Reshaping a nanobody against TonB

The target is the bacterial energy transducer TonB: MSQKPQRKKQFVRTPAYPGGSKALRDFIQRNVRYPTEALVKRIEGDVHVAFEVDEEGYVHRPRVLRGIGYGCDEEAVRVVSLLRYRPVRNRGVKVTAHMDLVIHFRLPSAQPLEIVYHYRPASDS

The starting binder is a nanobody of 120 residues: QVQLQESGGGLVQAGGSLRLSCAASGSIFGIQIMGWYRQAPGKQRELLASITDDGKTAYADSVKDRFTISRDNAKNTVYLQINSLKPEDTAVYYCNSLLVRGYRVFDQYWGQGTQVTVSS

Here is the predicted structure of the unmutated complex.
């Protein structure tokens, strides 16, 4: 026997979102609602959501790792629960991928813009 | 495009009261929330009170027992009643509106500001 065949490596792929990261961001953009309690108090922040994706692409056990309250945590979990990833075609391996996302709650700045033309009279002074 | 017009500022003695008004005009459909801010010289603009289109309110802790926000939807006007005024309430008071168009998509508008000066 001159050479032993190289063993085919079996690996687990990270779940892919259909249409990639742009499609994922677009889905979040369309589906996240700013909670009224957060909006009226002008609360901003990041909600960190951990979840699992099975081999069929379904999301399980979405949970907040770090939240901001005011309904934002619940809203972030709700939207993550709506995600559907592409199924994994590795049929010999049960796949449960651990994932996380950050859902950003941001409002326009309340501070005046400091980009004010500091006009200097008299040309070329 | 939304225009906000503030009125009701002025000079008042400590312990006095003023009623600030903010009339909204223009393309006002979809304003979700209006609010009042103030800015004293050298300080950041701070939120005082907010009101939603369905009447839910919020107040900064520093003013919640002295200030009251209200709205008249028929006039597209928001009011801030400011009572028991102190010299530290001296600032320019600004009206603010947000049109919420989606996740992280807002149109924000400001009035020109109205000066409140509280003398001791």
């Amino acid at each position: 026997m001159s050479q032993k065949p190289q063993r085919k490596k079996q690996f687990v792929r990270t779940p892919a979102y259909p249409g990639g990261s742009k499609a994922l961001r677009d889905f979040i953009q369309r589906n996240v609602r700013y909670p009224t309690e957060a909006l009226v108090k002008r609360i901003e922040g990041d909600v960190h959501v951990a979840f699992e994706v099975d081999e069929e692409g379904y999301v399980h056990r979405p949970r907040v790792l770090r939240g901001i309250g005011y309904g934002c945590d619940e809203e972030a979990v709700r939207v993550v629960s709506l995600l559907r990833y592409r199924p994994v075609r590795n049929r010999g391996v049960k796949v449960t991928a651990h994932m996380d996302l950050v859902i950003h709650f941001r409002l326009p700045s309340a501070q005046p813009l400091e980009i004010v033309y500091h006009y200097r009279p008299a040309s070329d002074s | 495009q939304v225009q906000l017009q503030e009125s009701g500022g002025g000079l008042v003695q400590a312990g006095g009261s003023l009623r600030l008004s903010c009339a909204a005009s223009g393309s006002i459909f979809g304003i979700q929330i209006m609010g009042w801010y103030r800015q004293a010289p050298g300080k950041q603009r701070e939120l005082l009170a907010s009101i939603t289109d369905d009447g839910k309110t919020a107040y900064a802790d520093s003013v919640k027992d002295r200030f009251t926000i209200s709205r008249d939807n028929a006039k597209n006007t928001v009011y801030l009643q400011i009572n028991s005024l102190k010299p530290e309430d001296t600032a320019v008071y600004y009206c603010n509106s947000l049109l919420v168009r989606g996740y992280r998509v807002f149109d924000q508008y400001w009035g020109q500001g109205t000066q409140v000066t509280v003398s001791s």

Residues are numbered sequentially along each chain, not by an antibody scheme. All structures here are computer models, and the effects on binding are predicted from them, not measured.

The nanobody starts out against a helical stretch of TonB, from Thr36 to Lys41, and the neighbouring loops. TonB's Arg42 takes hydrogen bonds from the binder's Tyr37, Ser50 and Asn96. The binder's CDR1 and CDR2 loops cover TonB's Val40, while CDR3 reaches Tyr34 and Pro108. Each mutant is built on the best design so far, the incumbent, and compared with it. Swaps are always in the binder.

1. What happens when CDR3 takes leucine 98 to phenylalanine, arginine 104 to lysine and glutamine 108 to leucine? Leu98 rests on TonB's Arg42 and Pro108, Arg104 grazes His104 and Arg106, and Gln108 lies against Pro108 and hydrogen-bonds to the backbone of Ser109. Result: a large predicted loss. The mutant has no reliable placement on TonB. Crowding at 98 or the loss of a polar group at 108 could be responsible, but the swaps cannot be separated.

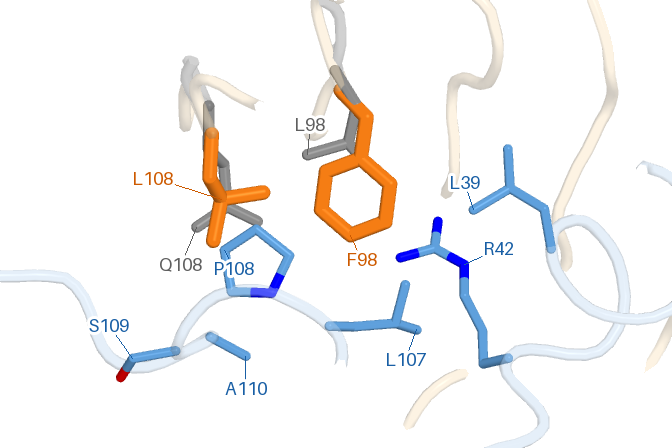
Leucine 98 to phenylalanine and glutamine 108 to leucine near TonB's Arg42 and Pro108, with old side chains gray, new ones orange and target residues blue. Only one of the repeated predictions is pictured each time, with dashes for its possible hydrogen bonds; only those that persist from model to model count as bonds in the text.

2. How does aspartate 107 to glycine fare? This CDR3 aspartate has no lasting contact with TonB. Result: the mutant is predicted to bind more tightly and becomes the incumbent. Gly107 only brushes TonB's Pro108, but the nanobody shifts. Its Leu47 gains TonB's Lys41 and its Leu98 gains Leu39 and Leu107, while its Tyr37 and Gln44 lose contacts, including Tyr37's bond to Arg42. A flexible residue without a side chain may let the loop settle better.

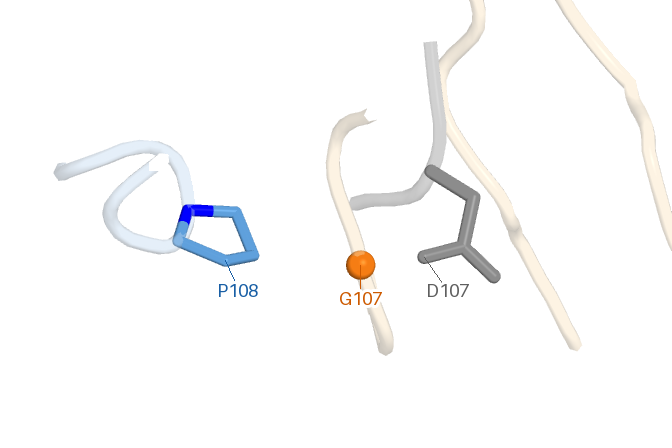
Aspartate 107 to glycine beside TonB's Pro108.

3. What about asparagine 96 to threonine? Asn96, at the base of CDR3, hydrogen-bonds to TonB's Arg42. Result: the calculation strongly disfavors it, and no dependable complex emerges. Threonine is also polar, but it is shorter and branched, so it probably cannot put an oxygen where the arginine needs one.

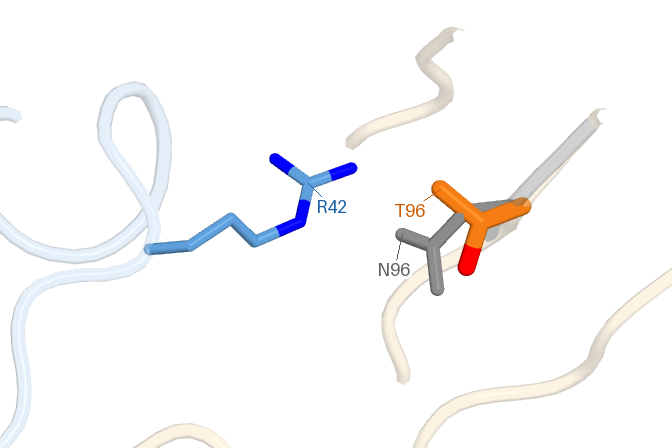
Asparagine 96 to threonine, overlaid on the earlier pose beside TonB's Arg42.

4. What comes of isoleucine 33 to valine with glutamine 108 to asparagine? Ile33, in CDR1, touches TonB's Leu39 and Val40, and Gln108 now bonds to the backbone of Pro108. Result: a predicted gain, and both swaps are carried forward. Val33 gives up Val40 but makes a backbone hydrogen bond to Arg42. Asn108 keeps the Pro108 bond, nestles against Pro108 and Ala110, and pairs backbones with Gln111. The binder's Tyr109 also meets Gln111, though Leu98 leaves Leu39. Shorter side chains may allow a closer approach, but neither swap can claim the credit alone.

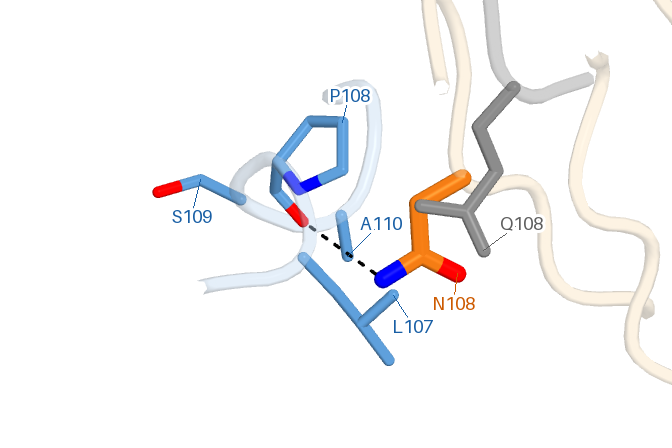
Glutamine 108 to asparagine beside TonB's Leu107 through Ala110.

5. How does the binder respond to valine 33 to isoleucine, lysine 56 to phenylalanine and arginine 104 to tryptophan? Val33 contacts TonB's Leu39 and Arg42. Lys56, in CDR2, skims Val40, and Arg104 skims Gln29, Arg30 and Val32. Result: this mutant is predicted to bind much more weakly. Ile33 and Phe56 both reach Val40, the binder's Ala58 loses it, and Trp104 finds no steady partner. One of the new rings may be hard to accommodate, though these modest contact changes hardly explain so large a loss.

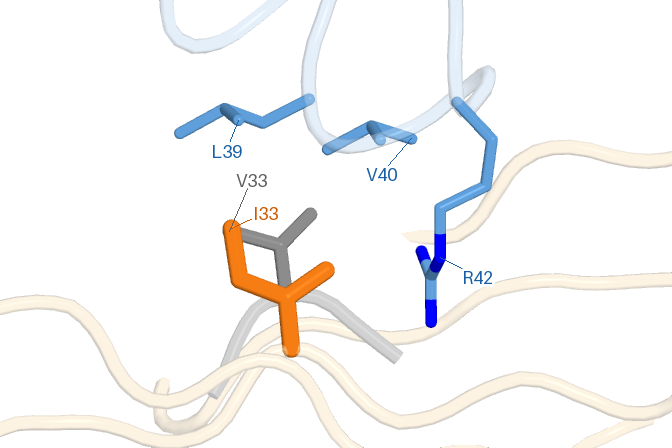
Valine 33 to isoleucine beside TonB's Leu39, Val40 and Arg42.

6. What does glycine 107 to tyrosine do? The glycine makes only glancing contact with TonB's Pro108 and Gln111. Result: a large predicted loss. The ring does no more than graze Pro108, and the nanobody moves. Its Tyr37 regains Arg42 and its Gln32 meets Leu39, but Val33 loses its Arg42 bond, Leu47 leaves Lys41 and Val100 leaves Leu39. With glycine favored over both aspartate and tyrosine, this position seems to need smallness or flexibility.

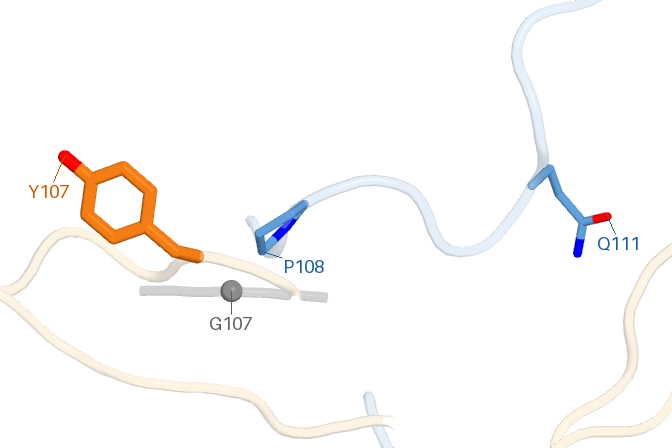
Glycine 107 to tyrosine near TonB's Pro108 and Gln111.

7. Where do alanine 58 to glutamate and tyrosine 109 to asparagine lead? Ala58, in CDR2, sits against TonB's Val40 and Lys41, and Tyr109 leans on Gln111. Result: the pair is disfavored by the calculation. Glu58 keeps Val40 and forms a salt bridge with Lys41, but Asn109 scarcely reaches Gln111. Val33's bond to Arg42 and Val100's contact with Leu39 also go. Exposed salt bridges often contribute little, and this one apparently cannot offset the losses.

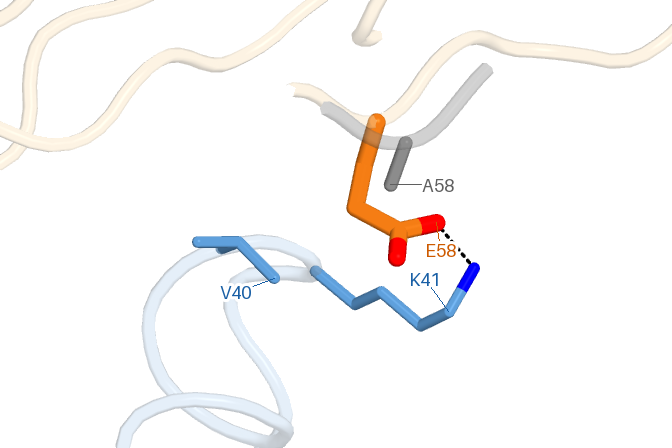
Alanine 58 to glutamate beside TonB's Val40 and Lys41.

8. What follows from serine 50 to tyrosine? Ser50, in CDR2, touches TonB's Val40 and hydrogen-bonds to both its backbone and Arg42. Result: predicted binding is far weaker, and the model cannot seat the mutant with any certainty. Tyrosine keeps a hydroxyl but carries it at the end of a ring, which probably does not fit so snug a space.

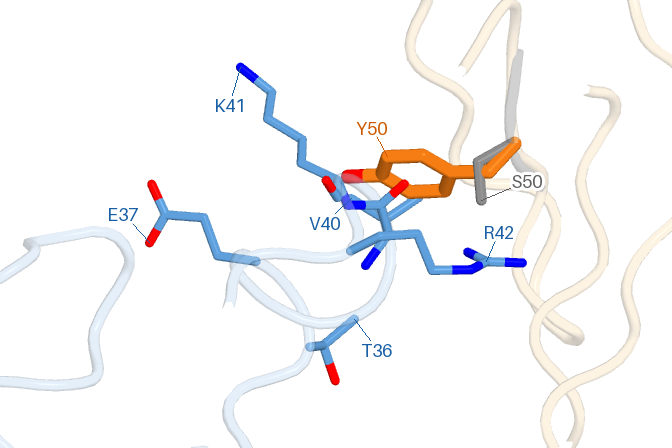
Serine 50 to tyrosine, overlaid on the earlier pose near TonB's Val40, Lys41 and Arg42.

9. How about valine 33 to isoleucine with aspartate 53 to glutamate? Val33 contacts TonB's Leu39 and Arg42, while Asp53, in CDR2, has no steady partner. Result: predicted binding is about the same, so the incumbent stays. Ile33 adds Val40 and keeps the Arg42 bond, Leu98 regains Leu39, and Glu53 stays unengaged. Either branched residue seems to serve at 33, which points toward the aromatic swaps as the trouble in mutant 5.

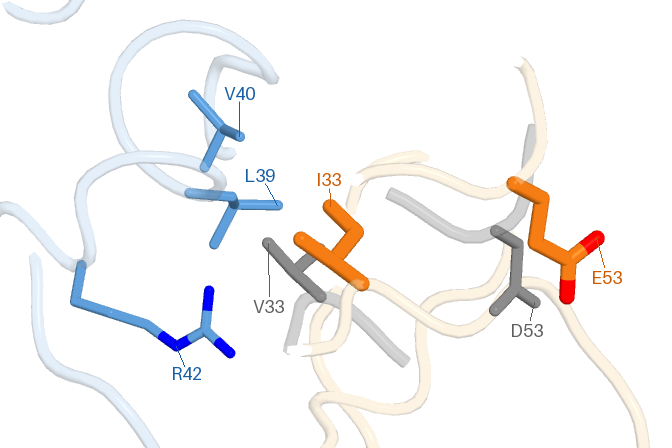
Valine 33 to isoleucine and aspartate 53 to glutamate, with TonB's Leu39, Val40 and Arg42.

10. What is the effect of tyrosine 103 to glycine with phenylalanine 106 to leucine, both in CDR3? Tyr103 lies against TonB's Arg33 and pairs backbones with Tyr34, while Phe106 brushes Pro108. Result: the calculation is indifferent, and neither swap is kept. Gly103 retains the backbone bond and Leu106 has no lasting contact. As the pose shifts, the binder's Thr52 gains Val40 and its Val105 leaves Leu39. Both rings appear dispensable, and a backbone bond needs no side chain.

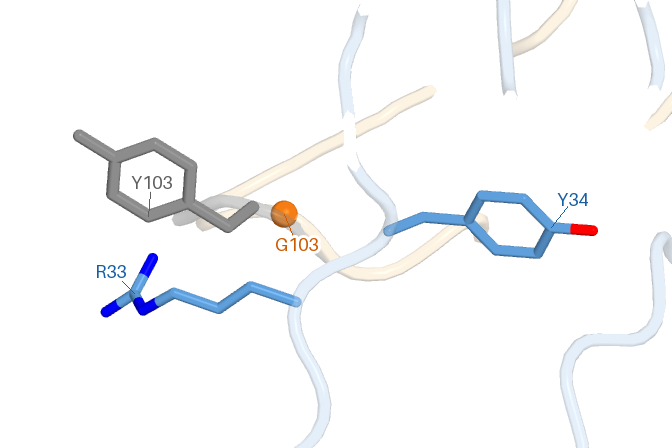
Tyrosine 103 to glycine beside TonB's Arg33 and Tyr34.

11. How do threonine 52 to tyrosine and phenylalanine 106 to tryptophan fare? Thr52, in CDR2, lightly touches TonB's Thr36 and Val40, and Phe106 lightly touches Pro108. Result: the mutant is predicted to bind more weakly. Tyr52 presses on Thr36 and Val40, Trp106 still only skims Pro108, and the binder's Val105 loses Leu39. The added bulk may disturb the fit, but the contacts give no clear cause.

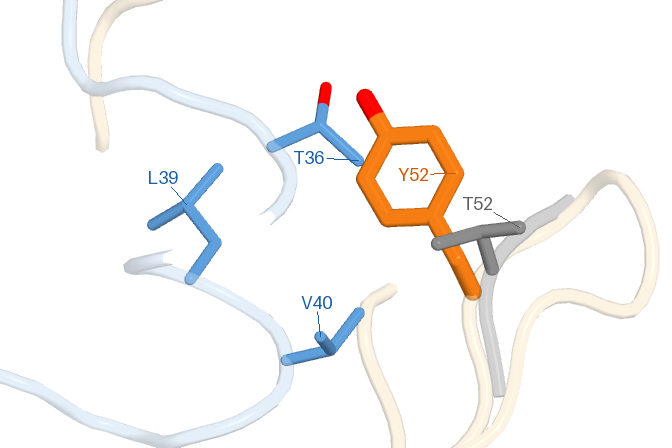
Threonine 52 to tyrosine beside TonB's Thr36, Leu39 and Val40.

12. What happens with glutamine 32 to leucine, lysine 56 to leucine and tyrosine 103 to glycine? Gln32, in CDR1, has no steady contact, Lys56 grazes TonB's Val40, and Tyr103 meets Arg33 and the Tyr34 backbone. Result: the calculation favors this mutant, which becomes the incumbent. Leu32 stays unengaged and Gly103 keeps its backbone bond. Leu56 and Thr52 close on Val40, while Val33 and Val105 leave Leu39. A nonpolar leucine beside Val40 is a plausible source of the gain, though it is not tested alone.

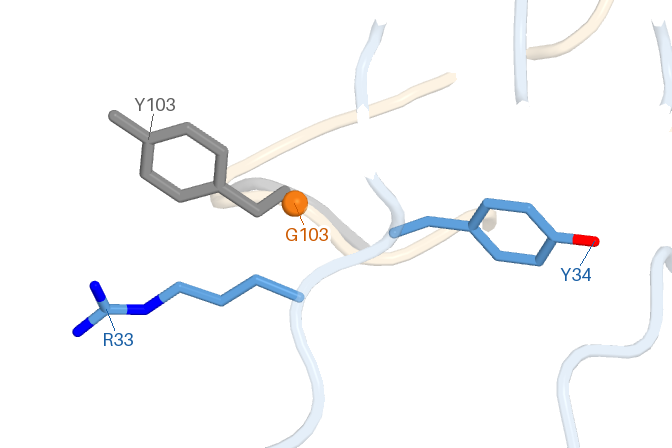
Tyrosine 103 to glycine, with TonB's Arg33 and Tyr34.

13. What does leucine 98 to lysine bring? Leu98 now sits among TonB's Leu39, Arg42 and Leu107. Result: a large predicted loss, with no trustworthy pose. Lysine would put a positive charge between leucines and next to an arginine, probably costing both nonpolar contact and electrostatic repulsion.

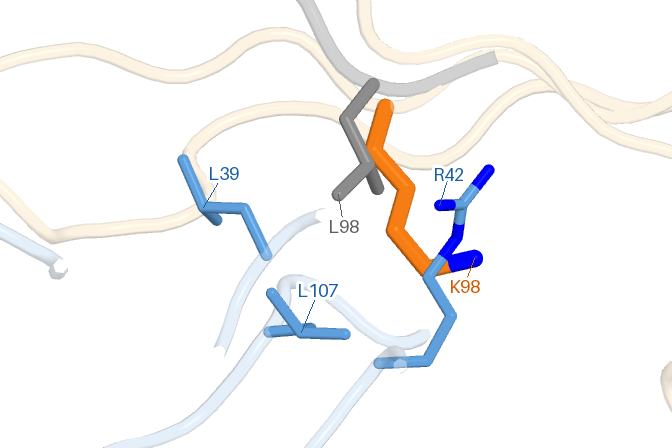
Leucine 98 to lysine, overlaid on the earlier pose among TonB's Leu39, Arg42 and Leu107.

14. And serine 50 to glutamate? Ser50 still bonds to TonB's Arg42 and the backbone of Val40. Result: the swap is heavily disfavored by the calculation. Glu50 touches Val40 and forms a salt bridge with Arg42, but the bond to Val40's backbone is gone. The binder's Val33 loses its Arg42 bond and Leu47 loses Lys41 and Arg42, although Asn108 gains Ala110. Like tyrosine, glutamate seems too large here, even with a complementary charge.

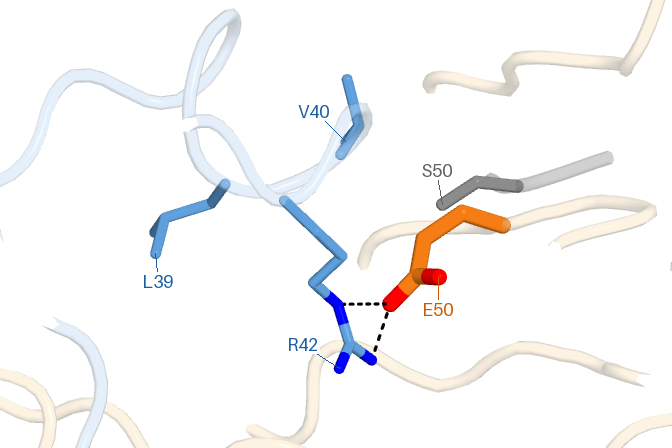
Serine 50 to glutamate beside TonB's Leu39, Val40 and Arg42.

15. What comes of methionine 34 to tyrosine, leucine 98 to glutamate and glycine 103 to valine? Met34, in CDR1, brushes TonB's Arg42, Leu98 contacts Leu39, Arg42 and Leu107, and Gly103 pairs with the Tyr34 backbone. Result: much weaker predicted binding, and no well-defined complex. Burying a charge at 98 is a likely cause, as with lysine, but the other swaps may contribute.

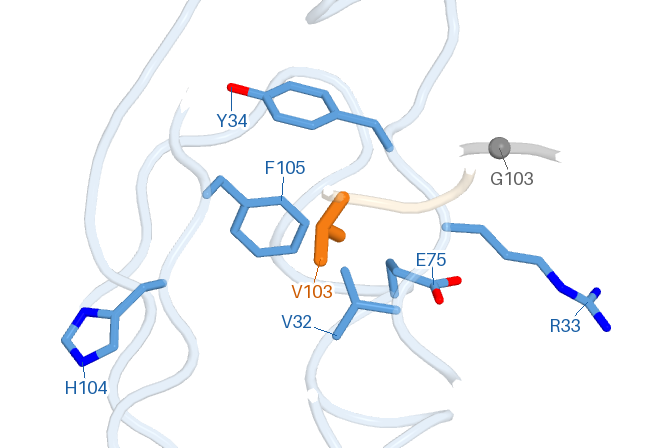
Glycine 103 to valine, overlaid on the earlier pose near TonB's Val32, Arg33 and Tyr34.

16. How does CDR3 take glycine 102 to aspartate, arginine 104 to threonine and phenylalanine 106 to leucine? Gly102 skims TonB's Arg33, Arg104 skims Gln29, Arg30 and Val32, and Phe106 now has no steady partner. Result: no appreciable predicted change, and the incumbent stands. Asp102 merely grazes Arg33, Thr104 grazes Val32, and Leu106 stays free. These side chains seem too peripheral for such swaps to matter.

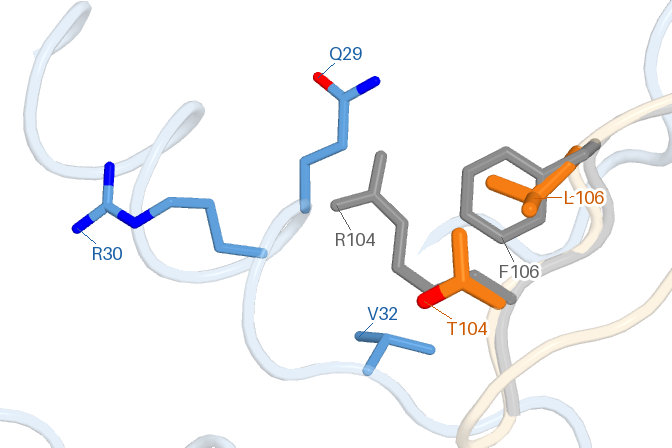
Arginine 104 to threonine and phenylalanine 106 to leucine, with TonB's Gln29, Arg30 and Val32.

17. What about threonine 57 to valine? Thr57, in CDR2, makes faint contact with TonB's Val40. Result: the calculation finds little difference, and the swap is not kept. Val57 is just as lightly engaged, though the binder's Leu56 picks up Thr36. The two side chains are similar in shape, and the hydroxyl apparently adds little.

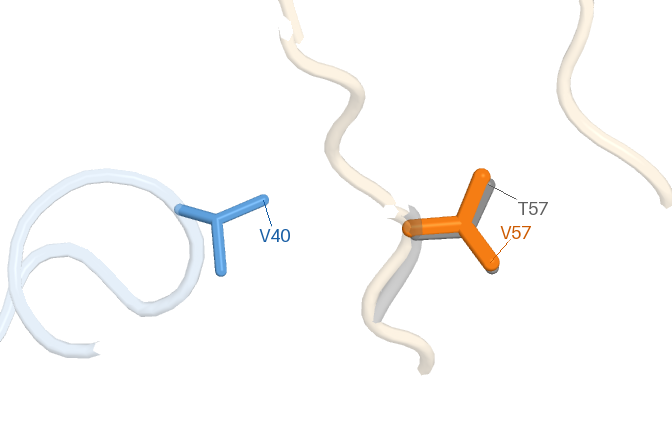
Threonine 57 to valine beside TonB's Val40.

The best design overall is mutant 12: QVQLQESGGGLVQAGGSLRLSCAASGSIFGILVMGWYRQAPGKQRELLASITDDGLTAYADSVKDRFTISRDNAKNTVYLQINSLKPEDTAVYYCNSLLVRGGRVFGNYWGQGTQVTVSS

It differs from the start by Leu32, Val33, Leu56, Gly103, Gly107 and Asn108. It is predicted to bind far more tightly, and its interface is modelled with confidence.

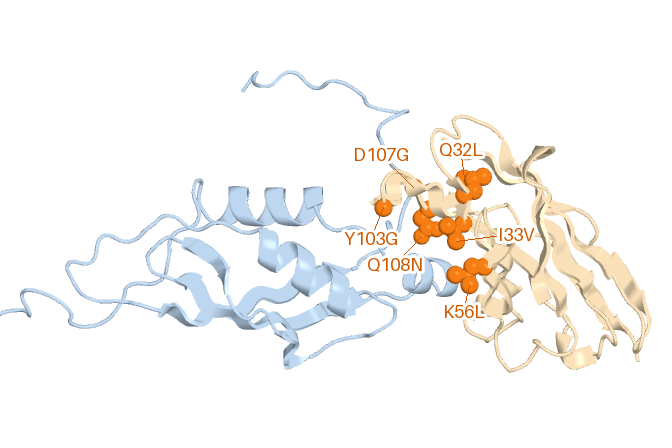
The final complex, with TonB pale blue, the nanobody pale orange and the side chains that differ from the start as orange spheres.

The predictions favor a binder built around TonB's Val40 and Arg42. A small Ser50 bonds to both, Asn96 and the backbone of residue 33 also bond to the arginine, and Leu98 fills the space between it and TonB's Leu39 and Leu107. Modestly sized side chains cover the helix: the binder's Thr52, Leu56 and Ala58 on Val40, Leu47 on Lys41 and Val100 on Leu39. In CDR3, the favored arrangement has glycine at 107, a backbone bond from 103 to TonB's Tyr34, Asn108 against Pro108 and Tyr109 against Gln111.

The calculations argue against enlarging Ser50 or Gly107, replacing Asn96 with threonine, or putting a charge at 98. Every mutant that introduces an aromatic ring is disfavored, though most carry other swaps too. Neither new salt bridge comes with a predicted gain, so on this surface close fit appears to count for more than added bulk or charge.